# Shaping an antibody Fv against NusA

The target was the probable transcription termination protein NusA from Halococcus morrhuae, and the sequence used may represent a single domain of it.

Target sequence: MRVTLSDTALRHIALFEDVTGASAVDCLVDDDRVCFLVATGEMSDAIGPDGTTVEQVEERLDKRVSLVENADTAELFVANALAPAVVHNVTISENASTVAYAEVDRADTGVAIGRDGETIETARRLAERQFDIDDIELA

The site of interest was largely helical. It mixed acidic residues (D7, D18, D62) and basic ones (R11, R60) with nonpolar side chains (L10, A14, L15, L61).

The binder was an antibody Fv, with residues numbered sequentially along each chain rather than by an antibody convention.

Starting sequences: VH: EVQLVQSGAEVKKPGSSVKVSCKASGGTFSRYAIGWVRQAPGQGLEWMGHIIPILGRADYAQKFQGRVTITADESTTTAYMELSGLTSDDTAVYYCARDYYGSGFDYWGQGTTVTVSS VL: EIVLTQSPDFQSVTPKEKVTITCRASQRIGSYLHWYQQKPDQPPKLLIKYASQSISGVPSRFSGSGSGTDFTLTINGLEAEDAGTYYCHQSYSLPWTFGPGTKVDIK

The two are predicted to dock like this:
Amino acid sequence: MRVTLSDTALRHIALFEDVTGASAVDCLVDDDRVCFLVATGEMSDAIGPDGTTVEQVEERLDKRVSLVENADTAELFVANALAPAVVHNVTISENASTVAYAEVDRADTGVAIGRDGETIETARRLAERQFDIDDIELA
Amino acid sequence: EVQLVQSGAEVKKPGSSVKVSCKASGGTFSRYAIGWVRQAPGQGLEWMGHIIPILGRADYAQKFQGRVTITADESTTTAYMELSGLTSDDTAVYYCARDYYGSGFDYWGQGTTVTVSS
Amino acid sequence: EIVLTQSPDFQSVTPKEKVTITCRASQRIGSYLHWYQQKPDQPPKLLIKYASQSISGVPSRFSGSGSGTDFTLTINGLEAEDAGTYYCHQSYSLPWTFGPGTKVDIK
Repeated sequence: MRVTLSDTALRHIALFEDVTGASAVDCLVDDDRVCFLVATGEMSDAIGPDGTTVEQVEERLDKRVSLVENADTAELFVANALAPAVVHNVTISENASTVAYAEVDRADTGVAIGRDGETIETARRLAERQFDIDDIELA
Repeated sequence: EVQLVQSGAEVKKPGSSVKVSCKASGGTFSRYAIGWVRQAPGQGLEWMGHIIPILGRADYAQKFQGRVTITADESTTTAYMELSGLTSDDTAVYYCARDYYGSGFDYWGQGTTVTVSS
Repeated sequence: EIVLTQSPDFQSVTPKEKVTITCRASQRIGSYLHWYQQKPDQPPKLLIKYASQSISGVPSRFSGSGSGTDFTLTINGLEAEDAGTYYCHQSYSLPWTFGPGTKVDIK
């Protein structure tokens, strides 16, 4: 495993996997919300019919839950982390720091940022943990 | 079928140590934590600590910190609990039990009675 | 450390009747609460995990509910073999802790 999981993250992953039947490869835990990085191809299991399965996870955790689908490449990963915003392209720049430049559809800039910046900040945290990406910038 | 089989009953003198074994069979050993829970006569259940073999990490209840050592041997699928500095207050049945990251203890050993008397 | 309390300490119940046991946590623990049955001279047996999830091989008369701080185990239609002591257990934060137990006898 490339990332270190806290005791709390491990427990939340176990609950998530038991409820959904999907696998999580990472888990970000905040005071009011939890984000699961879901194994590739398992998002529909995690969400369930009309979102009912992920709602059960939310009830059990007593926290809001967001899901990001894992990916094998940094570019696809960043696009997945900004979903449902439409991402046209992702370019990785590797200079003194590694920065992902995500070309987001103009109509979706607010969606990519998310309420109080939650989506973009979650995307940055996961990208740093999984791909050593230092920042994500919307282009 | 998952089974946890513990070592036999022991009678110990105050000040000595006891080491209880817990052999797991019928399932994946390294993915599950092995916890130790004791029960004094007529009393409730008391969590002592656990080991998570895949992480190589043991955690202990503060009450037992410094007196208990929990280990695991993956090659024999056996966990061990050693409690030192025994007193009569340590007379209890000691259980091992399997847990997947806090999902509840789904399988329990048969228990090991430890009696501490002079 | 999270303290669990149980109520009542003891119940004597007529067969076929409903048994209700409550567990209260000293802080919010989501659904990280599990229920066990223990009969004399036997290890505990897991009945319900994560507050309300059923366990294969456990009779359907056993159900759990609650989240946060207040949890309930229900035996809907008590059978003679259900006599024993029932414990709640939290796995929200270390150290794990158990409730003090509720003894259920057959009247």

All structures and binding effects described here came from computation, and only experiments could confirm them. Each design was made by applying script-chosen replacements to the incumbent, the best design so far, and was then compared with it. The starting Fv could not be placed on NusA with confidence.

## Heavy-chain CDR-H2 and the light-chain loops

The first design combined heavy-chain H50->G in CDR-H2 with light-chain S93->D in CDR-L3, removing a ring and adding a negative charge. Neither old residue had a known partner on the target. The calculation rated the result as poorly as the start, which remained the incumbent. No reliable binding mode emerged.

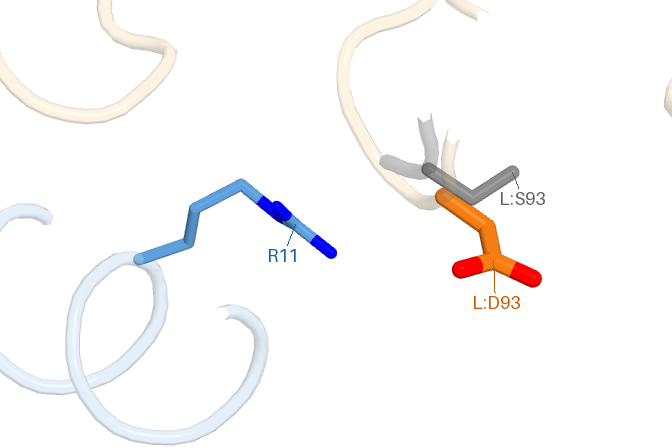
Light-chain S93->D is shown with target R11, with the old side chain in gray, the new one in orange and the target in blue. The close-ups each come from a single predicted structure, whose polar contacts are dashed; a bond that most other predictions lack is treated as absent in the text.

Light-chain S93->D was next paired with light-chain Y32->W, which enlarged an aromatic side chain in CDR-L1. Contacts for the old residues were again unknown. The pair was neither favored nor disfavored and was dropped, with the position of the Fv still uncertain.

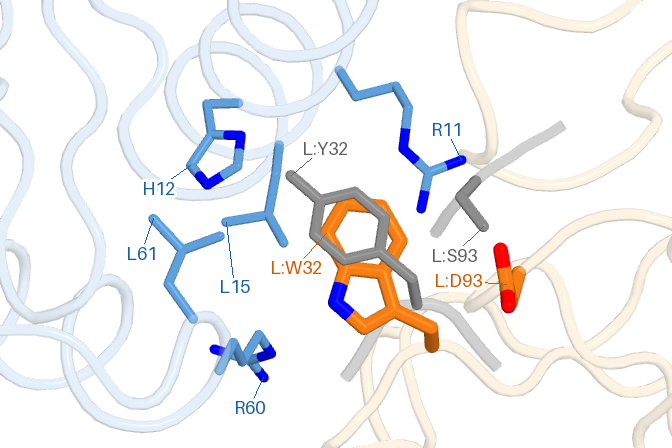
Light-chain Y32->W and S93->D are shown with target R11, H12, L15, R60 and L61.

Another design joined heavy-chain H50->G to light-chain Y92->W in CDR-L3, where the tyrosine had no assignable contact. The calculation showed no preference, so the start stayed in place. The larger ring brought no dependable interface to interpret.

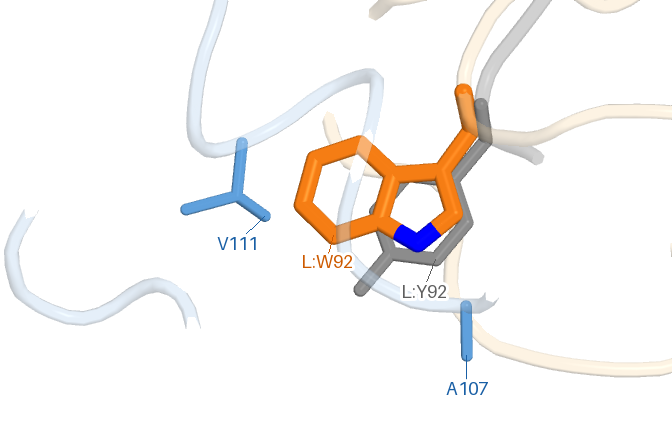
Light-chain Y92->W is shown with target A107 and V111, with the old binder laid onto the new pose.

Heavy-chain H50->G was then tried with light-chain L94->H, exchanging a nonpolar CDR-L3 residue of unknown contacts for a polar ring. This design fared as poorly as the start and still lacked a credible placement. It nevertheless became the incumbent, so heavy-chain G50 and light-chain H94 were carried forward without evidence of a real gain.

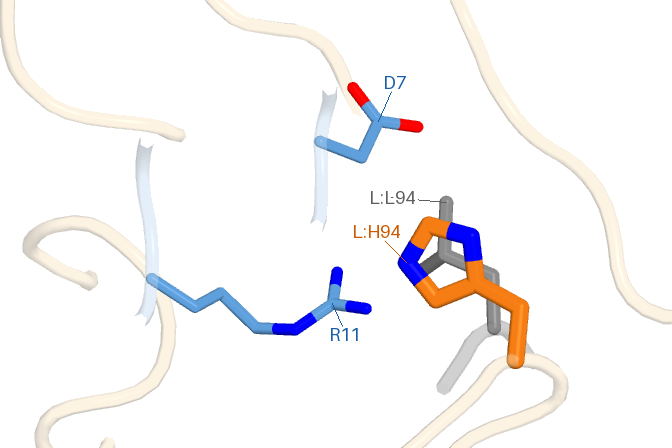
Light-chain L94->H is shown with target D7 and R11.

## Light-chain position 94 and the surrounding loops

Heavy-chain Y100->R put a positive charge in place of a CDR-H3 aromatic, while light-chain H94->L restored the original leucine. The incumbent offered no trustworthy contacts for either position. The calculation found the design equally poor, with docking still unresolved, and it was not kept.

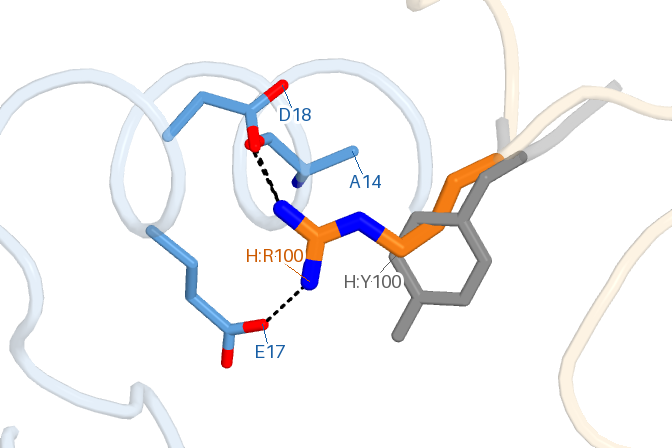
Heavy-chain Y100->R is shown with target A14, E17 and D18.

The same reversion, light-chain H94->L, accompanied heavy-chain A33->W, a large increase in bulk in CDR-H1. What the alanine touched was unknown. This too was neither favored nor disfavored, and the incumbent stood. The added bulk did not settle the Fv on the target.

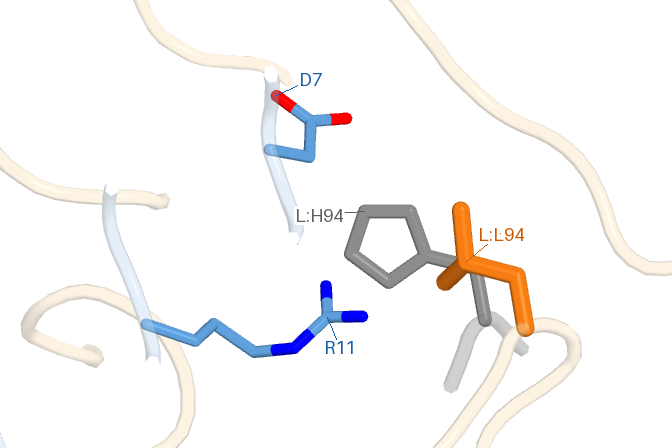
Light-chain H94->L is shown with target D7 and R11.

Next, heavy-chain D59->H removed a negative charge from CDR-H2, again alongside light-chain H94->L. Neither old residue had an established partner. The outcome was no better, and the replacements were discarded. Removing that charge was not enough to define an interface in this background.

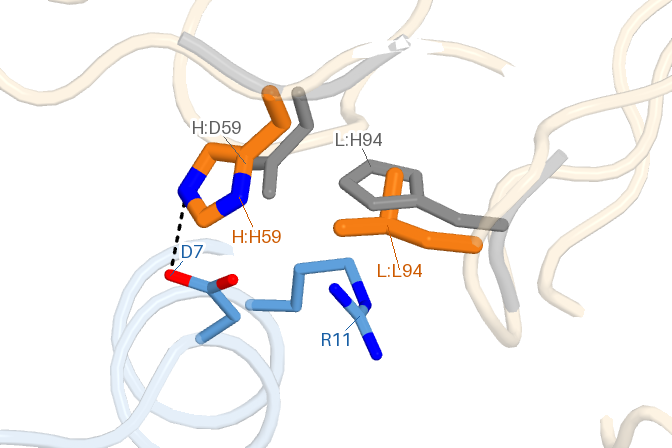
Heavy-chain D59->H and light-chain H94->L are shown with target D7 and R11.

Light-chain Y92->F, which deleted a hydroxyl of unknown role, was also combined with light-chain H94->L. The calculation left this design level with the incumbent, which was retained. Its contacts were just as uncertain.

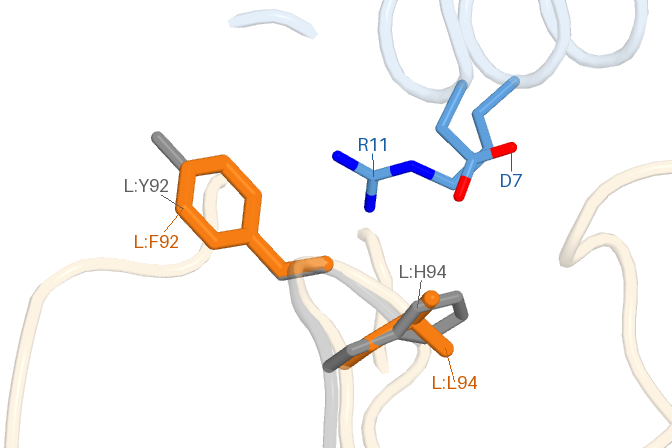
Light-chain Y92->F and H94->L are shown with target D7 and R11.

## The loops around target D7, R11 and R60

Heavy-chain G50->Y and light-chain W96->Y placed tyrosines in CDR-H2 and CDR-L3, at positions with no defined contacts. The calculation strongly favored this design, and it became the incumbent.

The Fv now had an interpretable interface. Heavy-chain Y50 formed a hydrogen bond with target D7, and light-chain Y96 rested against target R11. Tyrosine can donate a hydrogen bond to a carboxylate at a reach that neither glycine nor histidine offers, and its ring can lie along an arginine. The smaller ring at light-chain 96 may also have made room for the larger residue at heavy-chain 50. Because the replacements arrived together, neither could be credited alone.

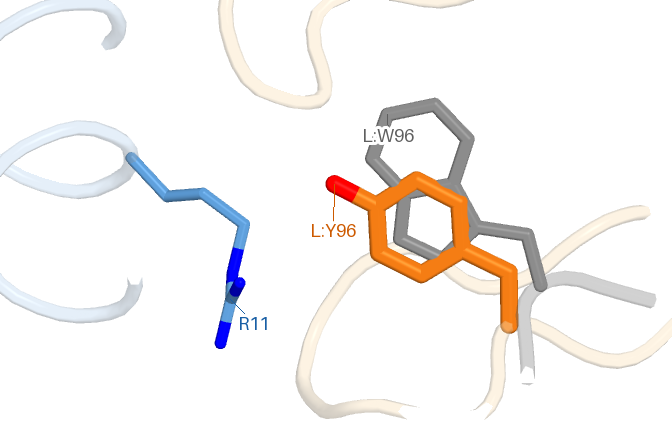
Light-chain W96->Y is shown with target R11.

The following design carried heavy-chain R31->S and D59->R with light-chain S52->D and H94->T. Beforehand, heavy-chain R31 had no persistent contact, and heavy-chain D59 sat close to the like charge of target D7. Light-chain S52, in CDR-L2, only grazed target R60, while light-chain H94 lay against target D7 and hydrogen-bonded to target R11. The set was favored by a large margin, and all four replacements passed into the new incumbent.

Heavy-chain R59 now lay against target D7 and formed a salt bridge with it, and light-chain D52 formed one with target R60. Heavy-chain S31 had no lasting contact, and light-chain T94 only brushed target R11. The likeliest explanation was better charge matching, with a repulsion turned into an attraction and a marginal contact into an ion pair. The individual contributions were not separated, although the gain came despite the loss of the histidine's interactions.

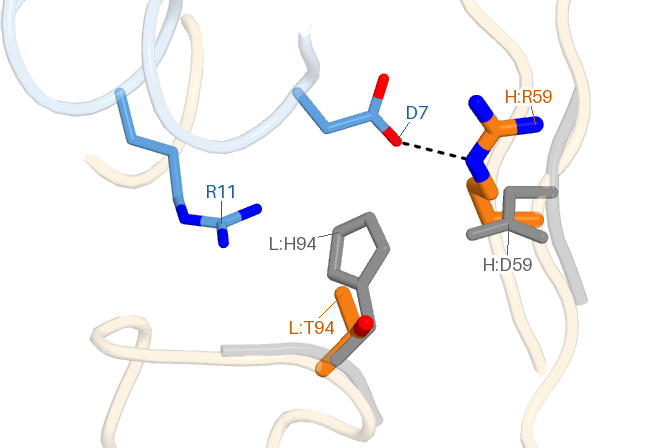
Heavy-chain D59->R and light-chain H94->T are shown with target D7 and R11.

## The light chain opposite target R11 and D18

Light-chain Q53->K in CDR-L2 was combined with light-chain S93->E. The glutamine had hydrogen-bonded to target D18, and the serine had made only glancing contact with target R11. This design was strongly disfavored by the calculation, and the incumbent was kept.

The Fv could no longer be positioned reliably. On paper each new charge complemented a nearby target residue, so simple charge pairing did not explain the loss. One possibility was that the lysine fitted badly into a region already holding light-chain K49 and target R60, both positive.

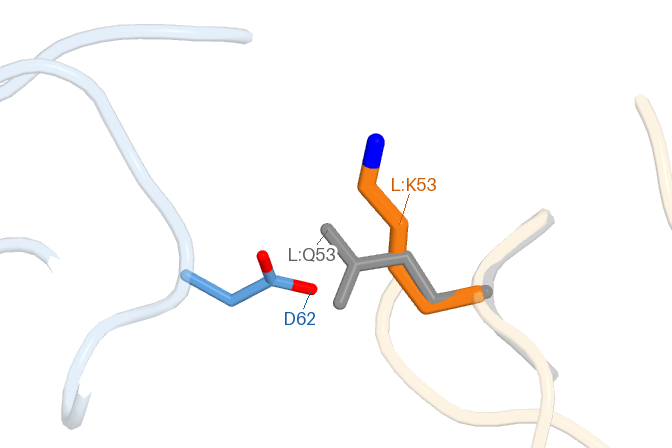
Light-chain Q53->K is shown with target D62, with the old binder laid onto the new pose.

Light-chain S93->E was then paired with light-chain H89->Q, also in CDR-L3. The histidine had no stable contact with the target, and the serine lay at the fringe of target R11. The calculation slightly favored the pair, making this design the incumbent.

Light-chain Q89 still made no lasting contact, and E93 merely skimmed target R11 without a salt bridge, so the contacts did not account for the small gain. Glutamate was evidently tolerated here, which pointed to light-chain Q53->K as the likelier cause of the preceding loss.

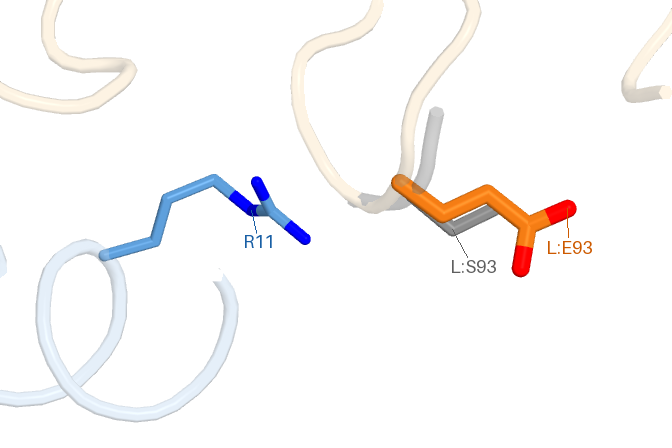
Light-chain S93->E is shown with target R11.

Heavy-chain S31->R and A33->Q, both in CDR-H1, came with light-chain E93->D, which shortened the acidic side chain. Neither heavy-chain residue had engaged the target consistently, and the glutamate had scarcely reached target R11. The design was probably disfavored, and it was not adopted.

Light-chain D93 did form a salt bridge with target R11, while heavy-chain R31 and Q33 found no steady partner. The contacts therefore gave no reason for a decline. The CDR-H1 replacements might have carried an indirect cost, but none of the three was tested alone.

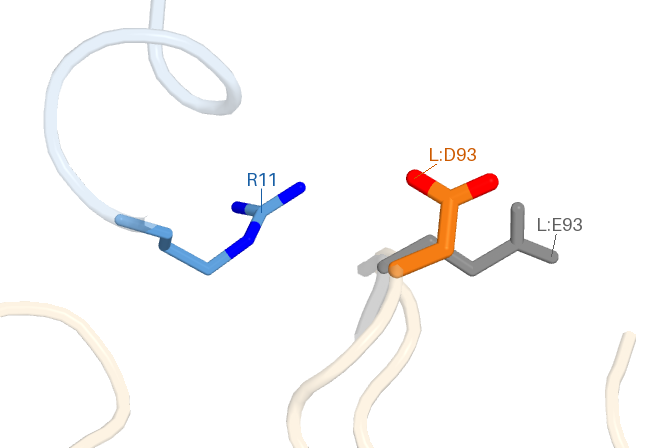
Light-chain E93->D is shown with target R11.

Light-chain K49->H altered a framework residue that had formed a salt bridge with target D18. The calculation was about indifferent to it, and the incumbent kept its lysine.

Light-chain H49 made only marginal contact with target D18, and the hydrogen bond from light-chain Q53 to that aspartate also disappeared. Losing these at little cost suggested that polar contacts to target D18 added little to the predicted binding, perhaps because water could replace them. It also suggested that light-chain Q53->K, if responsible for the earlier loss, had done more than remove a hydrogen bond.

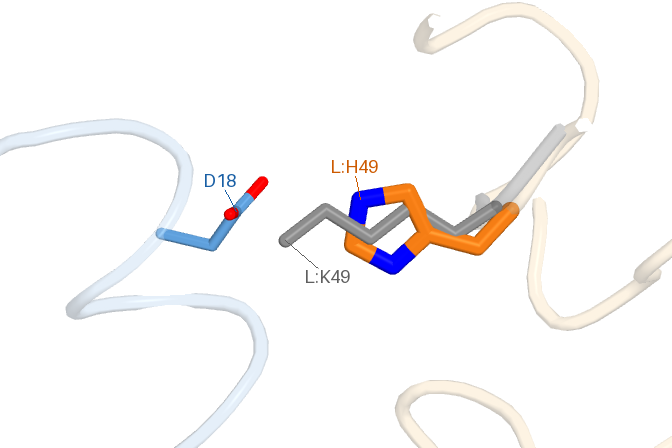
Light-chain K49->H is shown with target D18.

## The whole interface

The best design overall was the incumbent established by light-chain H89->Q and S93->E. Relative to the start, it carried heavy-chain R31->S, H50->Y and D59->R, and light-chain S52->D, H89->Q, S93->E, L94->T and W96->Y. The calculation favored it greatly over the start and predicted its interface with confidence.

Final sequences: VH: EVQLVQSGAEVKKPGSSVKVSCKASGGTFSSYAIGWVRQAPGQGLEWMGYIIPILGRARYAQKFQGRVTITADESTTTAYMELSGLTSDDTAVYYCARDYYGSGFDYWGQGTTVTVSS VL: EIVLTQSPDFQSVTPKEKVTITCRASQRIGSYLHWYQQKPDQPPKLLIKYADQSISGVPSRFSGSGSGTDFTLTINGLEAEDAGTYYCQQSYETPYTFGPGTKVDIK

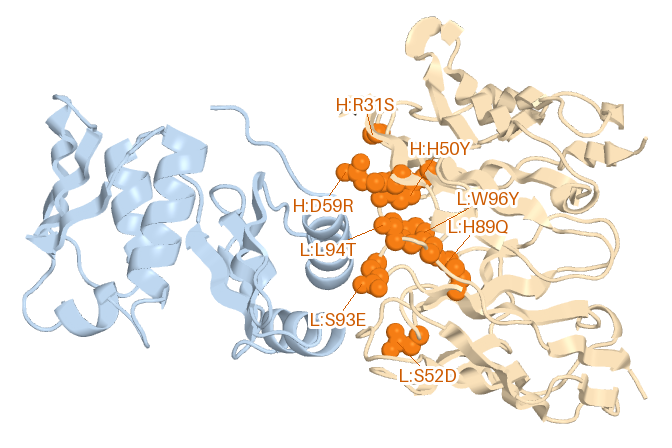
The whole final complex is shown with the target in pale blue, the binder in pale orange and the side chains that differ from the start as orange spheres.

The predictions favored a binder that answered the site's charges locally and covered its helical surface with tyrosines. Target D7 was best met by a long hydrogen-bond donor and positive side chains, supplied by heavy-chain Y50, R57 and R59. Target R60 paired with acidic light-chain D52, and target D62 with basic light-chain R28.

Target R11 was held by the rings of light-chain Y32 and Y96 and by backbone hydrogen bonds from light-chain S91 and Y92. Light-chain Y32 also covered target H12, L15 and L61, and light-chain Y50 lay over target L15 and D18. Heavy-chain Y100 and Y101 covered target A14 and L10, respectively. The case for these inherited residues rested on modelled contacts alone.

The large predicted gains came with the tyrosine pair at heavy-chain 50 and light-chain 96, and with the set that included arginine at heavy-chain 59 and aspartate at light-chain 52. The predictions argued, by inference, against an acidic residue facing target D7 and against lysine at light-chain 53. They also gave no support to judging a design by salt bridges alone, since gaining one at target R11 came with no improvement and losing one at target D18 cost little.